Antibody Fv designs against a DUF4031 protein

The target is a DUF4031 domain-containing protein from Actinomycetota: MIYVDSPVWPAHGRLWAHLVSDTSLAELHIFAELLGAPRRGFDRDHYDIPSERVPVAIWLGAQATTSRHIARMLRAAGLRRPKHLTTPRPDLPVFLG

The starting Fv, numbered sequentially along each chain, is: VH: EVKLEESGGGLVQPGGSMKLSCATSGFTFSNYTMDWVRQSPEKGLEWVAEIYPKSNGYATYYAESVKGRFTISRDDSKRRVYLQMNTLRAEDTGIYYCTGADQFYDYFEYWGQGTLVTVSA VL: DVVMTQTPLSLPVSLGNQASISCRSSQSLDDEFTDRSFHWYLQKPGQSPKLLIYKISNRYSGVPDRFSGSGSGTDFTLKISRVEAEDLGVYFCSQANEETTTFGSGTKLEIK

Backbone model:
């Protein structure tokens, strides 16, 4: 099942929501492609999507829920990838465009 | 007008059981996450249990202090929420509020007037 | 569990004066999913709590603009610019993380 929370995160002049799957990252990536969400919006266990895309996500079958319930579901499914629990890596290089 | 009305409280002995009920009206109940929150002089406000709407699979969550003893449930056709309380303890004494918010939010938008539960020998 | 500590526990104030209430969490609320899950409630005498401020700084419907909320991390503040008699009662802060919801012990706002 795909879930989306309320778009409350301000960035780049927009408000953002989290889009997740309680089943698999493969389901999430397929749904994100249908939604038109760019792969660069993917962050470990979720996509960041702008507020204007949330109604489209719900129309496509995503269920509205709270951010805390998203975190609970990801943990229960073994899909939670918080940054403090991921394998440490060297700092990723910042590429100038 | 939004209304939440709790019932079923009263006096019960330790180890006993009690079932609380909450009748709701004036909002789209099927879109709401529903909670029980209790209040006592010693512990103040304490979250007890939560049940998500059907769109979220009726998922339930419990405070550690009540897990395994309390069961939250809902009946969407009747717009009611229930709290089955088993193996009651003195520390469960308090005013129990039915509360809820739209499924997007984790605050408590609507509150009932509460029902008093007293667990005493 | 996250412990929410409110100060002061009792706040006597003259009508028309400013009031300020602090709430401190025992751990940072900075989390990528739940960092804005901090709220204020008001319980007037003889009533149940009511939502006042949600997501740190947003006034709930019908809440006057003399109420404002702010904060981040571990430190949060509720301000009332000009206290009125209808503002009297007990103010509670809360946080909701992925495990539980916890409330502050309350701040009683009362007339001097």
């Amino acid at each position: 099942m795909i879930y989306v929370d309320s778009p409350v995160w301000p960035a780049h002049g927009r408000l953002w929501a989290h889009l997740v799957s309680d089943t698999s990252l493969a389901e999430l990536h397929i749904f994100a492609e249908l939604l038109g969400a760019p792969r660069r919006g993917f962050d470990r266990d979720h996509y960041d999507i702008p507020s204007e895309r949330v109604p489209v996500a719900i129309w496509l079958g995503a269920q509205a829920t709270t951010s805390r319930h998203i975190a609970r579901m990801l943990r229960a499914a073994g899909l939670r990838r918080p940054k403090h629990l991921t394998t440490p890596r060297p700092d990723l290089p910042v590429f100038l465009g | 007008e939004v209304k939440l009305e709790e019932s079923g409280g009263g006096l019960v002995q330790p180890g006993g059981s009690m079932k609380l009920s909450c009748a709701t009206s004036g909002f789209t109940f099927s879109n709401y996450t529903m909670d029980w929150v209790r209040q006592s002089p010693e512990k103040g406000l304490e979250w007890v249990a939560e049940i998500y709407p059907k769109s979220n699979g009726y998922a339930t969550y419990y405070a550690e202090s009540v897990k395994g003893r309390f069961t939250i449930s809902r009946d969407d056709s009747k717009r009611r929420v229930y709290l089955q309380m088993n193996t009651l303890r003195a520390e469960d004494t308090g005013i129990y509020y039915c509360t809820g918010a739209d499924q997007f939010y984790d605050y408590f938008e609507y509150w009932g007037q509460g029902t008093l539960v007293t667990v005493s020998a | 569990d996250v412990v929410m500590t409110q100060t002061p526990l009792s706040l006597p104030v003259s009508l028309g004066n400013q009031a300020s209430i602090s709430c401190r969490s025992s751990q940072s609320l900075d989390d990528e999913f739940t960092d804005r899950s901090f709220h204020w409630y008001l319980q007037k005498p003889g009533q149940s709590p009511k939502l006042l401020i949600y997501k740190i700084s947003n006034r709930y419907s019908g809440v006057p603009d003399r109420f404002s909320g702010s904060g981040s991390g571990t430190d949060f503040t509720l301000k009332i610019s000009r206290v009125e008699a209808e503002d009297l009662g007990v103010y509670f802060c809360s946080q909701a993380n992925e495990e539980t919801t916890t409330f502050g012990s309350g701040t009683k706002l009362e007339i001097k």

Every structure and outcome here is a computed prediction, not a laboratory measurement.

The first design changes light-chain Glu32 to Arg, Asp35 to Val and Thr100 to Tyr. The originals respectively salt-bridge target Arg44, touch Trp9 and make a backbone hydrogen bond to Arg68. Predicted binding drops, so the starting Fv remains the current lead. Arg32 lies against target Trp9 and Val35 against Ser67, while Tyr100 keeps the backbone bond. Losing the salt bridge probably contributes.

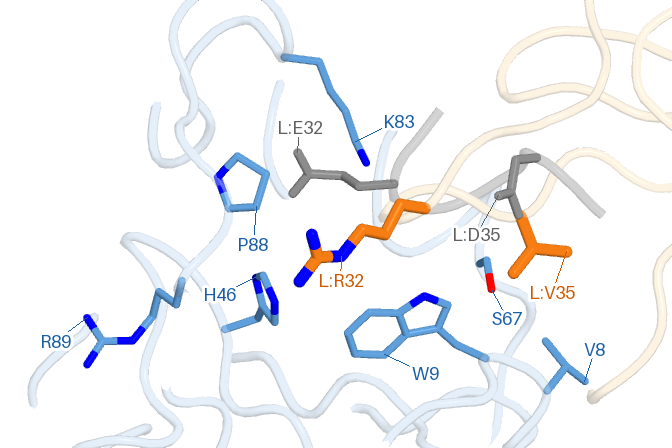
Light-chain Glu32 to Arg and Asp35 to Val (old gray, new orange), with target Trp9 and Ser67 in blue. Only one of the repeated predictions is pictured each time, with dashes for its possible hydrogen bonds; the description keeps to bonds found in a majority of the models.

Next come heavy-chain Gln103 to Glu and Phe104 to Tyr, both touching target Ala64, and light-chain Glu98 to Asp, paired with target Arg75. The modelled grip loosens sharply. The salt bridge survives, but Tyr104 loses phenylalanine's contact with target Ile58, whose nonpolar surface may disfavor a hydroxyl.

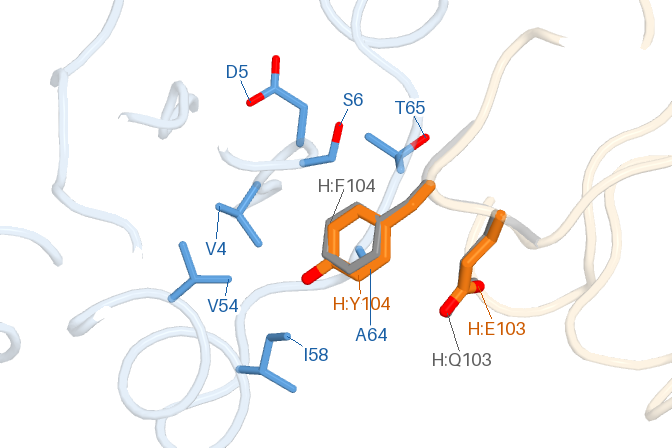
Heavy-chain Phe104 to Tyr and Gln103 to Glu, near target Ile58 and Ala64.

Heavy-chain Tyr105 to Thr and Asp106 to Tyr alter neighbors of target Thr66, and light-chain Asp35 to Ala alters a contact with target Trp9. The Fv is expected to bind far less avidly. Tyr106 still meets target Thr66 and Arg68, but Ala35 loses Trp9. Removing negative charge near Arg68 may hurt.

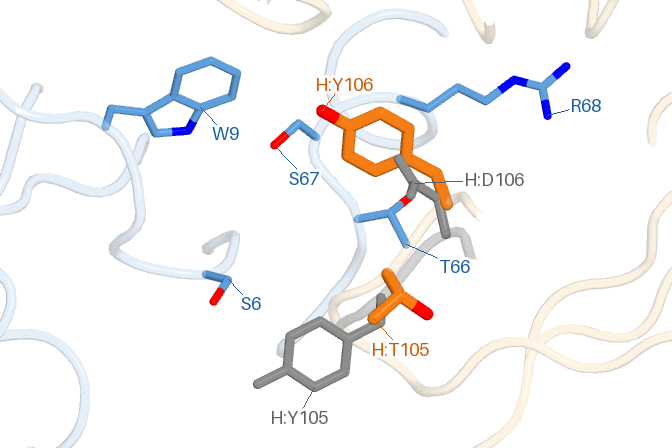
Heavy-chain Asp106 to Tyr and Tyr105 to Thr, beside target Thr66 and Arg68.

Heavy-chain Ser55 to Gln, near target Gln63, accompanies light-chain Asp35 to Glu and Arg36 to Phe, on target Trp9 and Val8 respectively. Computed binding falls. Glu35 hydrogen-bonds to Trp9 and Phe36 covers target Val8 through Pro10, but heavy-chain Asn56 stops resting on target His69, perhaps offsetting those gains.

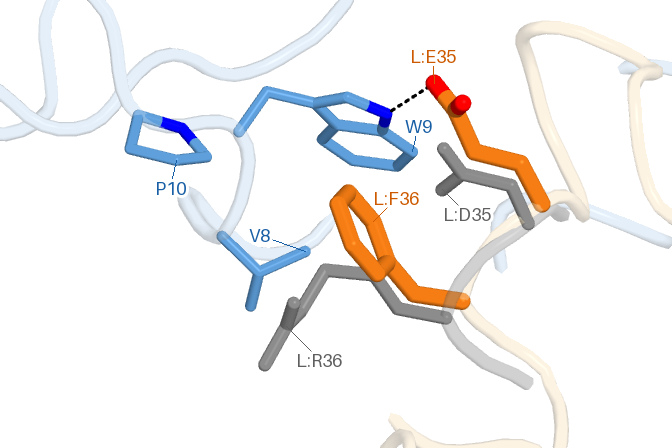
Light-chain Arg36 to Phe and Asp35 to Glu, with target Val8, Trp9 and Pro10.

Heavy-chain Tyr52 to Ser replaces a side chain that hydrogen-bonds to target Thr66 and leans on His69. With it come light-chain Arg36 to Ile and Thr100 to Gln, at target Val8 and Arg68. The predicted grip weakens greatly. No reliable binding arrangement emerges, so blaming the missing ring is only an inference.

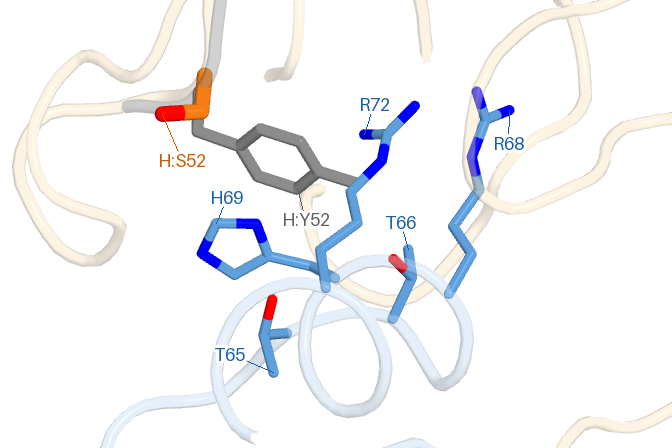
Heavy-chain Tyr52 to Ser, near target Thr66 and His69.

Heavy-chain Asn56 to Ala replaces an amide bonded to target Ala64 and Thr65, alongside light-chain Asp35 to Tyr and Asn97 to Thr, at target Trp9 and Arg68. Much less avid binding is expected. Tyr35 spreads over target Val8 through Pro10, but Ala56 and Thr97 lose their predecessors' hydrogen bonds, which plausibly matter more.

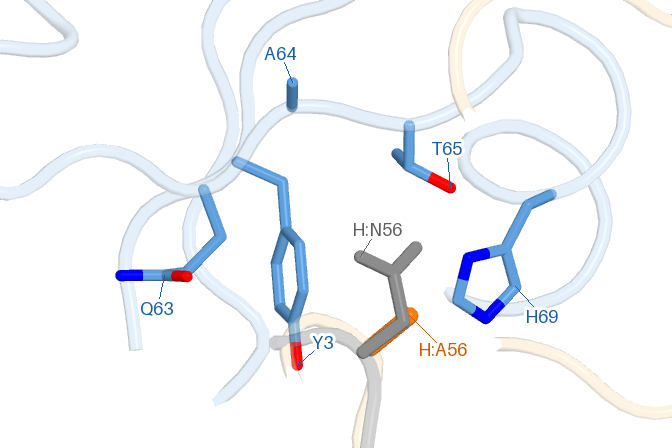
Heavy-chain Asn56 to Ala, beside target Ala64, Thr65 and His69.

The next design takes heavy-chain Glu50 to Ile, Tyr52 to Lys and Ala59 to Leu. Glu50 pairs with target Arg72, and the others flank target His69. Predicted binding plunges. The Fv cannot be placed confidently, but removing an acid and adding a base probably suits this arginine-rich helix poorly.

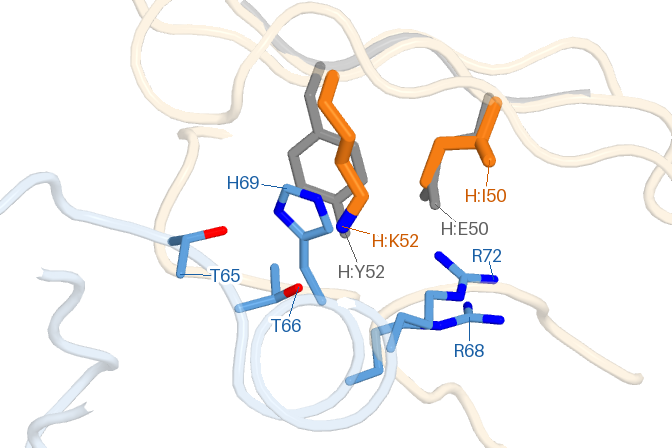
Heavy-chain Tyr52 to Lys and Glu50 to Ile, overlaid on the earlier pose near target His69 and Arg72.

Heavy-chain Tyr52 to Gly, at target Thr66 and His69, joins light-chain Thr34 to Ala and Thr101 to Tyr, both contacting target Arg68. The computed grip slackens severely. The docking is again uncertain, though losing the Tyr52 ring and crowding Arg68 are both plausible causes.

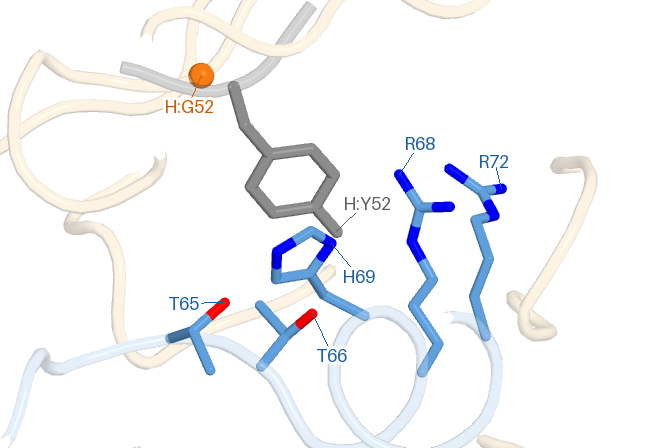
Heavy-chain Tyr52 to Gly, with target Thr66, Arg68 and His69.

Heavy-chain Gln103 to Asn and Phe104 to Leu shrink two partners of target Ala64, while light-chain Thr101 to Val replaces a hydrogen-bond partner of target Arg68. The Fv is predicted to bind far less avidly. Leu104 retains only Ala64, Asn103 loses the backbone bond to target Thr66, and Val101 only grazes Arg68. These losses likely add up.

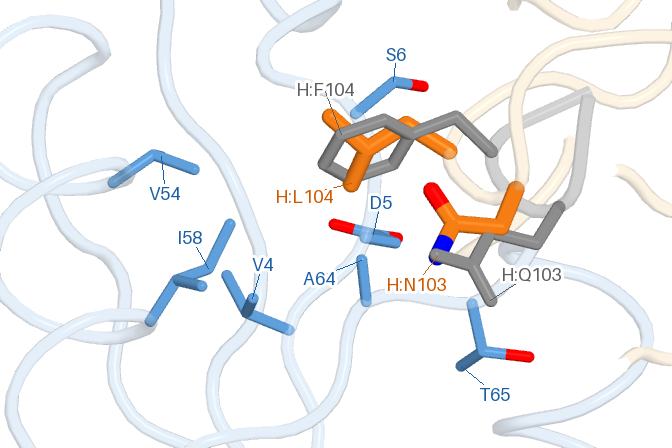
Heavy-chain Phe104 to Leu and Gln103 to Asn, near target Ile58 and Ala64.

Heavy-chain Asn56 to Glu and Phe104 to Tyr, both contacting target Ala64, come with light-chain Asp31 to Asn, which skims target Trp9 and Arg80. Modelled binding declines. Glu56 bonds to target Thr65 and His69 but not Ala64, Tyr104 shifts to target Thr66, and heavy-chain Tyr52 and Gln103 lose their bonds to Thr66. This rearrangement may be the cost.

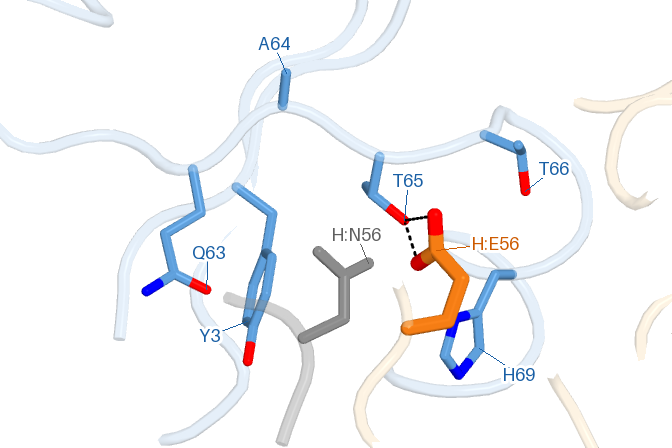
Heavy-chain Asn56 to Glu, beside target Thr65 and His69.

Light-chain Phe33 to Gln replaces a ring nestled among target His18, His46, Ile70 and Leu74. It comes with heavy-chain Tyr52 to Thr and light-chain Arg36 to Trp, at target Thr66 and Val8. The predicted grip loosens markedly. Gln33 makes only a backbone bond to target Arg80, and the other two largely disengage. An amide probably cannot reproduce the ring's hydrophobic packing.

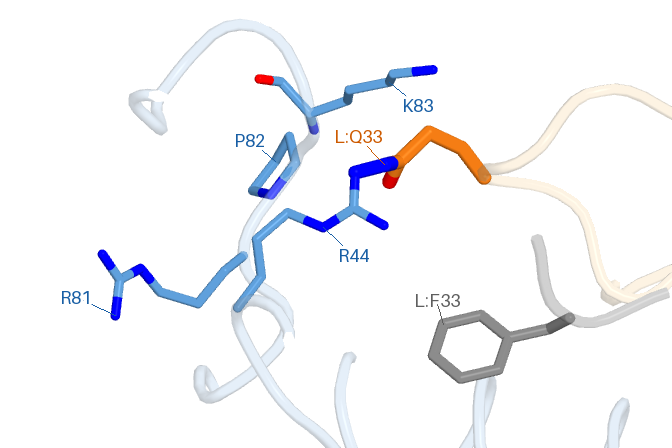
Light-chain Phe33 to Gln near target Arg44 and Pro82, with the old binder overlaid on the new pose.

Heavy-chain Asn56 to Gly and Gln103 to Trp, both at target Ala64, accompany light-chain Lys55 to Thr, on target Val8. Far weaker binding is expected. With no dependable model of the complex, lost Asn56 hydrogen bonds and tryptophan's bulk remain guesses at the cause.

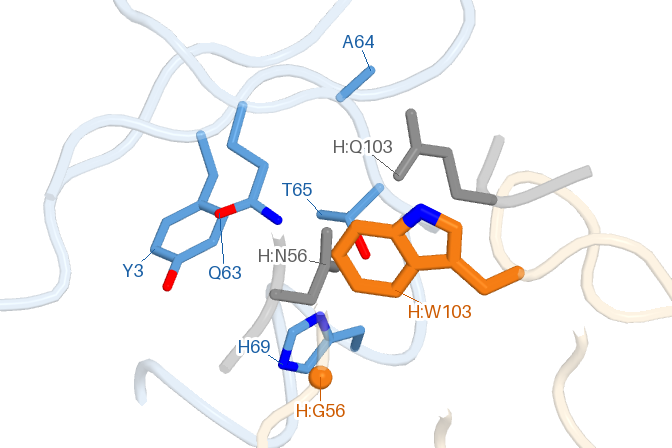
Heavy-chain Gln103 to Trp and Asn56 to Gly, with target Ala64 and Thr65.

Heavy-chain Phe104 to Trp and Tyr105 to Val, both near target Ser6, join light-chain Glu98 to Arg, which reverses the charge paired with target Arg75. Computed binding drops. Trp104 keeps the old contacts and adds target Val4, but Arg98 loses the salt bridge, making charge repulsion a reasonable suspect.

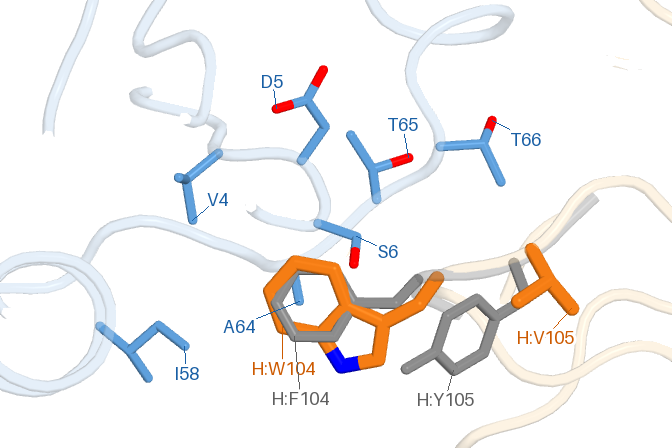
Heavy-chain Phe104 to Trp and Tyr105 to Val, near target Val4, Ser6 and Ile58.

Still working from the starting Fv, the next design changes heavy-chain Gln103 to Val, light-chain Asp35 to Gly and light-chain Asn97 to Ser, at target Ala64, Trp9 and Arg68 respectively. The modelled grip tightens, and this becomes the current lead. Val103 and Ser97 keep their backbone bonds to target Thr66 and Arg68, while Gly35 only brushes Trp9. Contacts do not explain the gain, though valine's preference for an extended backbone or glycine's flexibility might help.

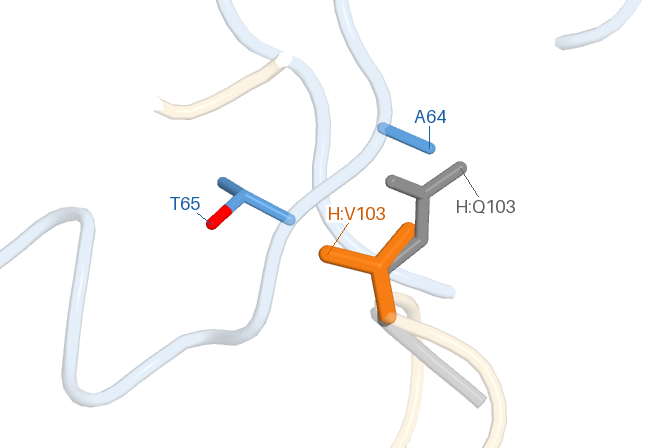
Heavy-chain Gln103 to Val, beside target Ala64 and Thr65.

Heavy-chain Ala59 to Gly, grazing target His69, comes with light-chain Arg36 to Lys and Lys55 to Asn. In the current lead, those two basic residues hydrogen-bond to the target's Val8 backbone and Ser6 respectively. More avid binding is predicted, so this design becomes the current lead. Lys36 still rests on target Val8 and Trp9, but both hydrogen bonds vanish and Gly59 makes no lasting contact, leaving the improvement unexplained.

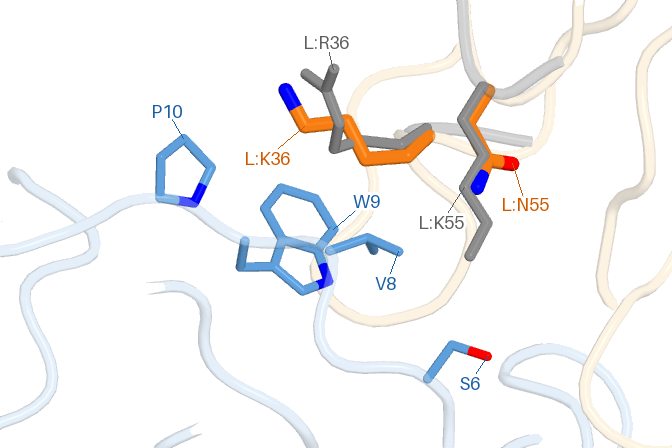
Light-chain Arg36 to Lys and Lys55 to Asn, with target Ser6, Val8 and Trp9.

Heavy-chain Phe104 to Tyr, on target Ile58 and Ala64, now accompanies light-chain Thr100 to Lys and Thr101 to Asn, both bonded to target Arg68. Predicted binding falls, and the current lead stands. Tyr104 and Asn101 preserve their contacts, but Lys100 loses the backbone bond, and its positive charge may be unwelcome beside Arg68.

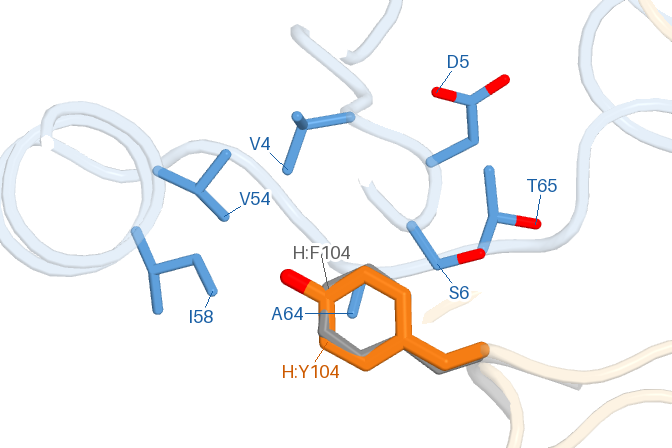
Heavy-chain Phe104 to Tyr, near target Asp5, Ile58 and Ala64.

Heavy-chain Ser55 to Asp, light-chain Gly35 to Thr and light-chain Asn55 to Tyr alter glancing contacts with target Gln63, Trp9 and Val8 respectively. The computed grip loosens greatly. Tyr55 settles on Val8, but Thr35 has no stable partner and heavy-chain Asn56 loses target His69, suggesting the Fv seats differently.

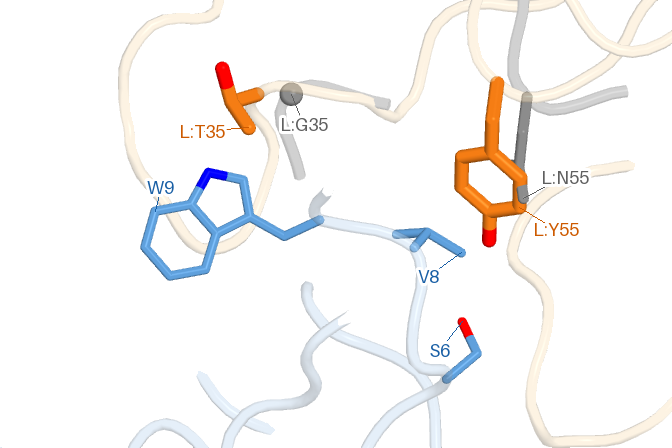
Light-chain Asn55 to Tyr and Gly35 to Thr, beside target Val8 and Trp9.

The best design overall carries heavy-chain Ala59 to Gly and Gln103 to Val, plus light-chain Asp35 to Gly, Arg36 to Lys, Lys55 to Asn and Asn97 to Ser. It is predicted to bind far better than the start: VH: EVKLEESGGGLVQPGGSMKLSCATSGFTFSNYTMDWVRQSPEKGLEWVAEIYPKSNGYGTYYAESVKGRFTISRDDSKRRVYLQMNTLRAEDTGIYYCTGADVFYDYFEYWGQGTLVTVSA VL: DVVMTQTPLSLPVSLGNQASISCRSSQSLDDEFTGKSFHWYLQKPGQSPKLLIYNISNRYSGVPDRFSGSGSGTDFTLKISRVEAEDLGVYFCSQASEETTTFGSGTKLEIK

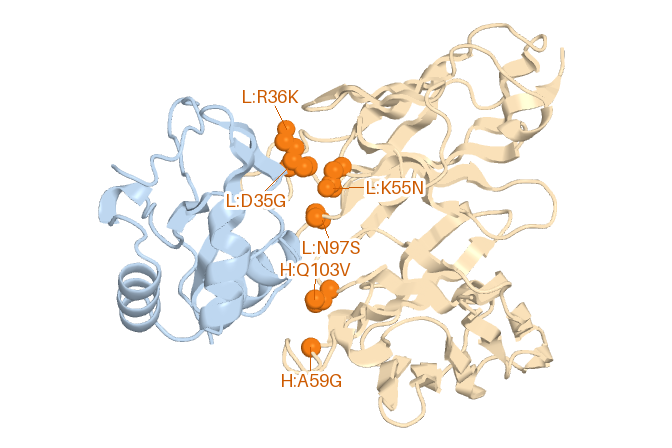
The final complex, with the target pale blue, the binder pale orange and changed side chains as orange spheres.

The predictions favor aromatic anchors: light-chain Phe33 against target Ile70 and Leu74, heavy-chain Phe104 against target Ile58 and Ala64, and heavy-chain Tyr52 and Tyr61 around target His69. They also favor acids facing arginines, with heavy-chain Glu50, light-chain Glu32 and light-chain Glu98 meeting target Arg72, Arg44 and Arg75 respectively. Compact polar residues supply hydrogen bonds, from heavy-chain Asn56 to target Ala64 and Thr65, and from light-chain Ser97, Thr100 and Thr101 to target Arg68, partly through their backbones.

Around that core, the favored replacements are smaller than the originals, including valine at heavy-chain 103 and glycine at light-chain 35, although none was tested alone. The predictions argue against shrinking the aromatic anchors, putting positive charge opposite the target's arginines, or adding bulky rings near target Val8 and Trp9 merely to gain contacts.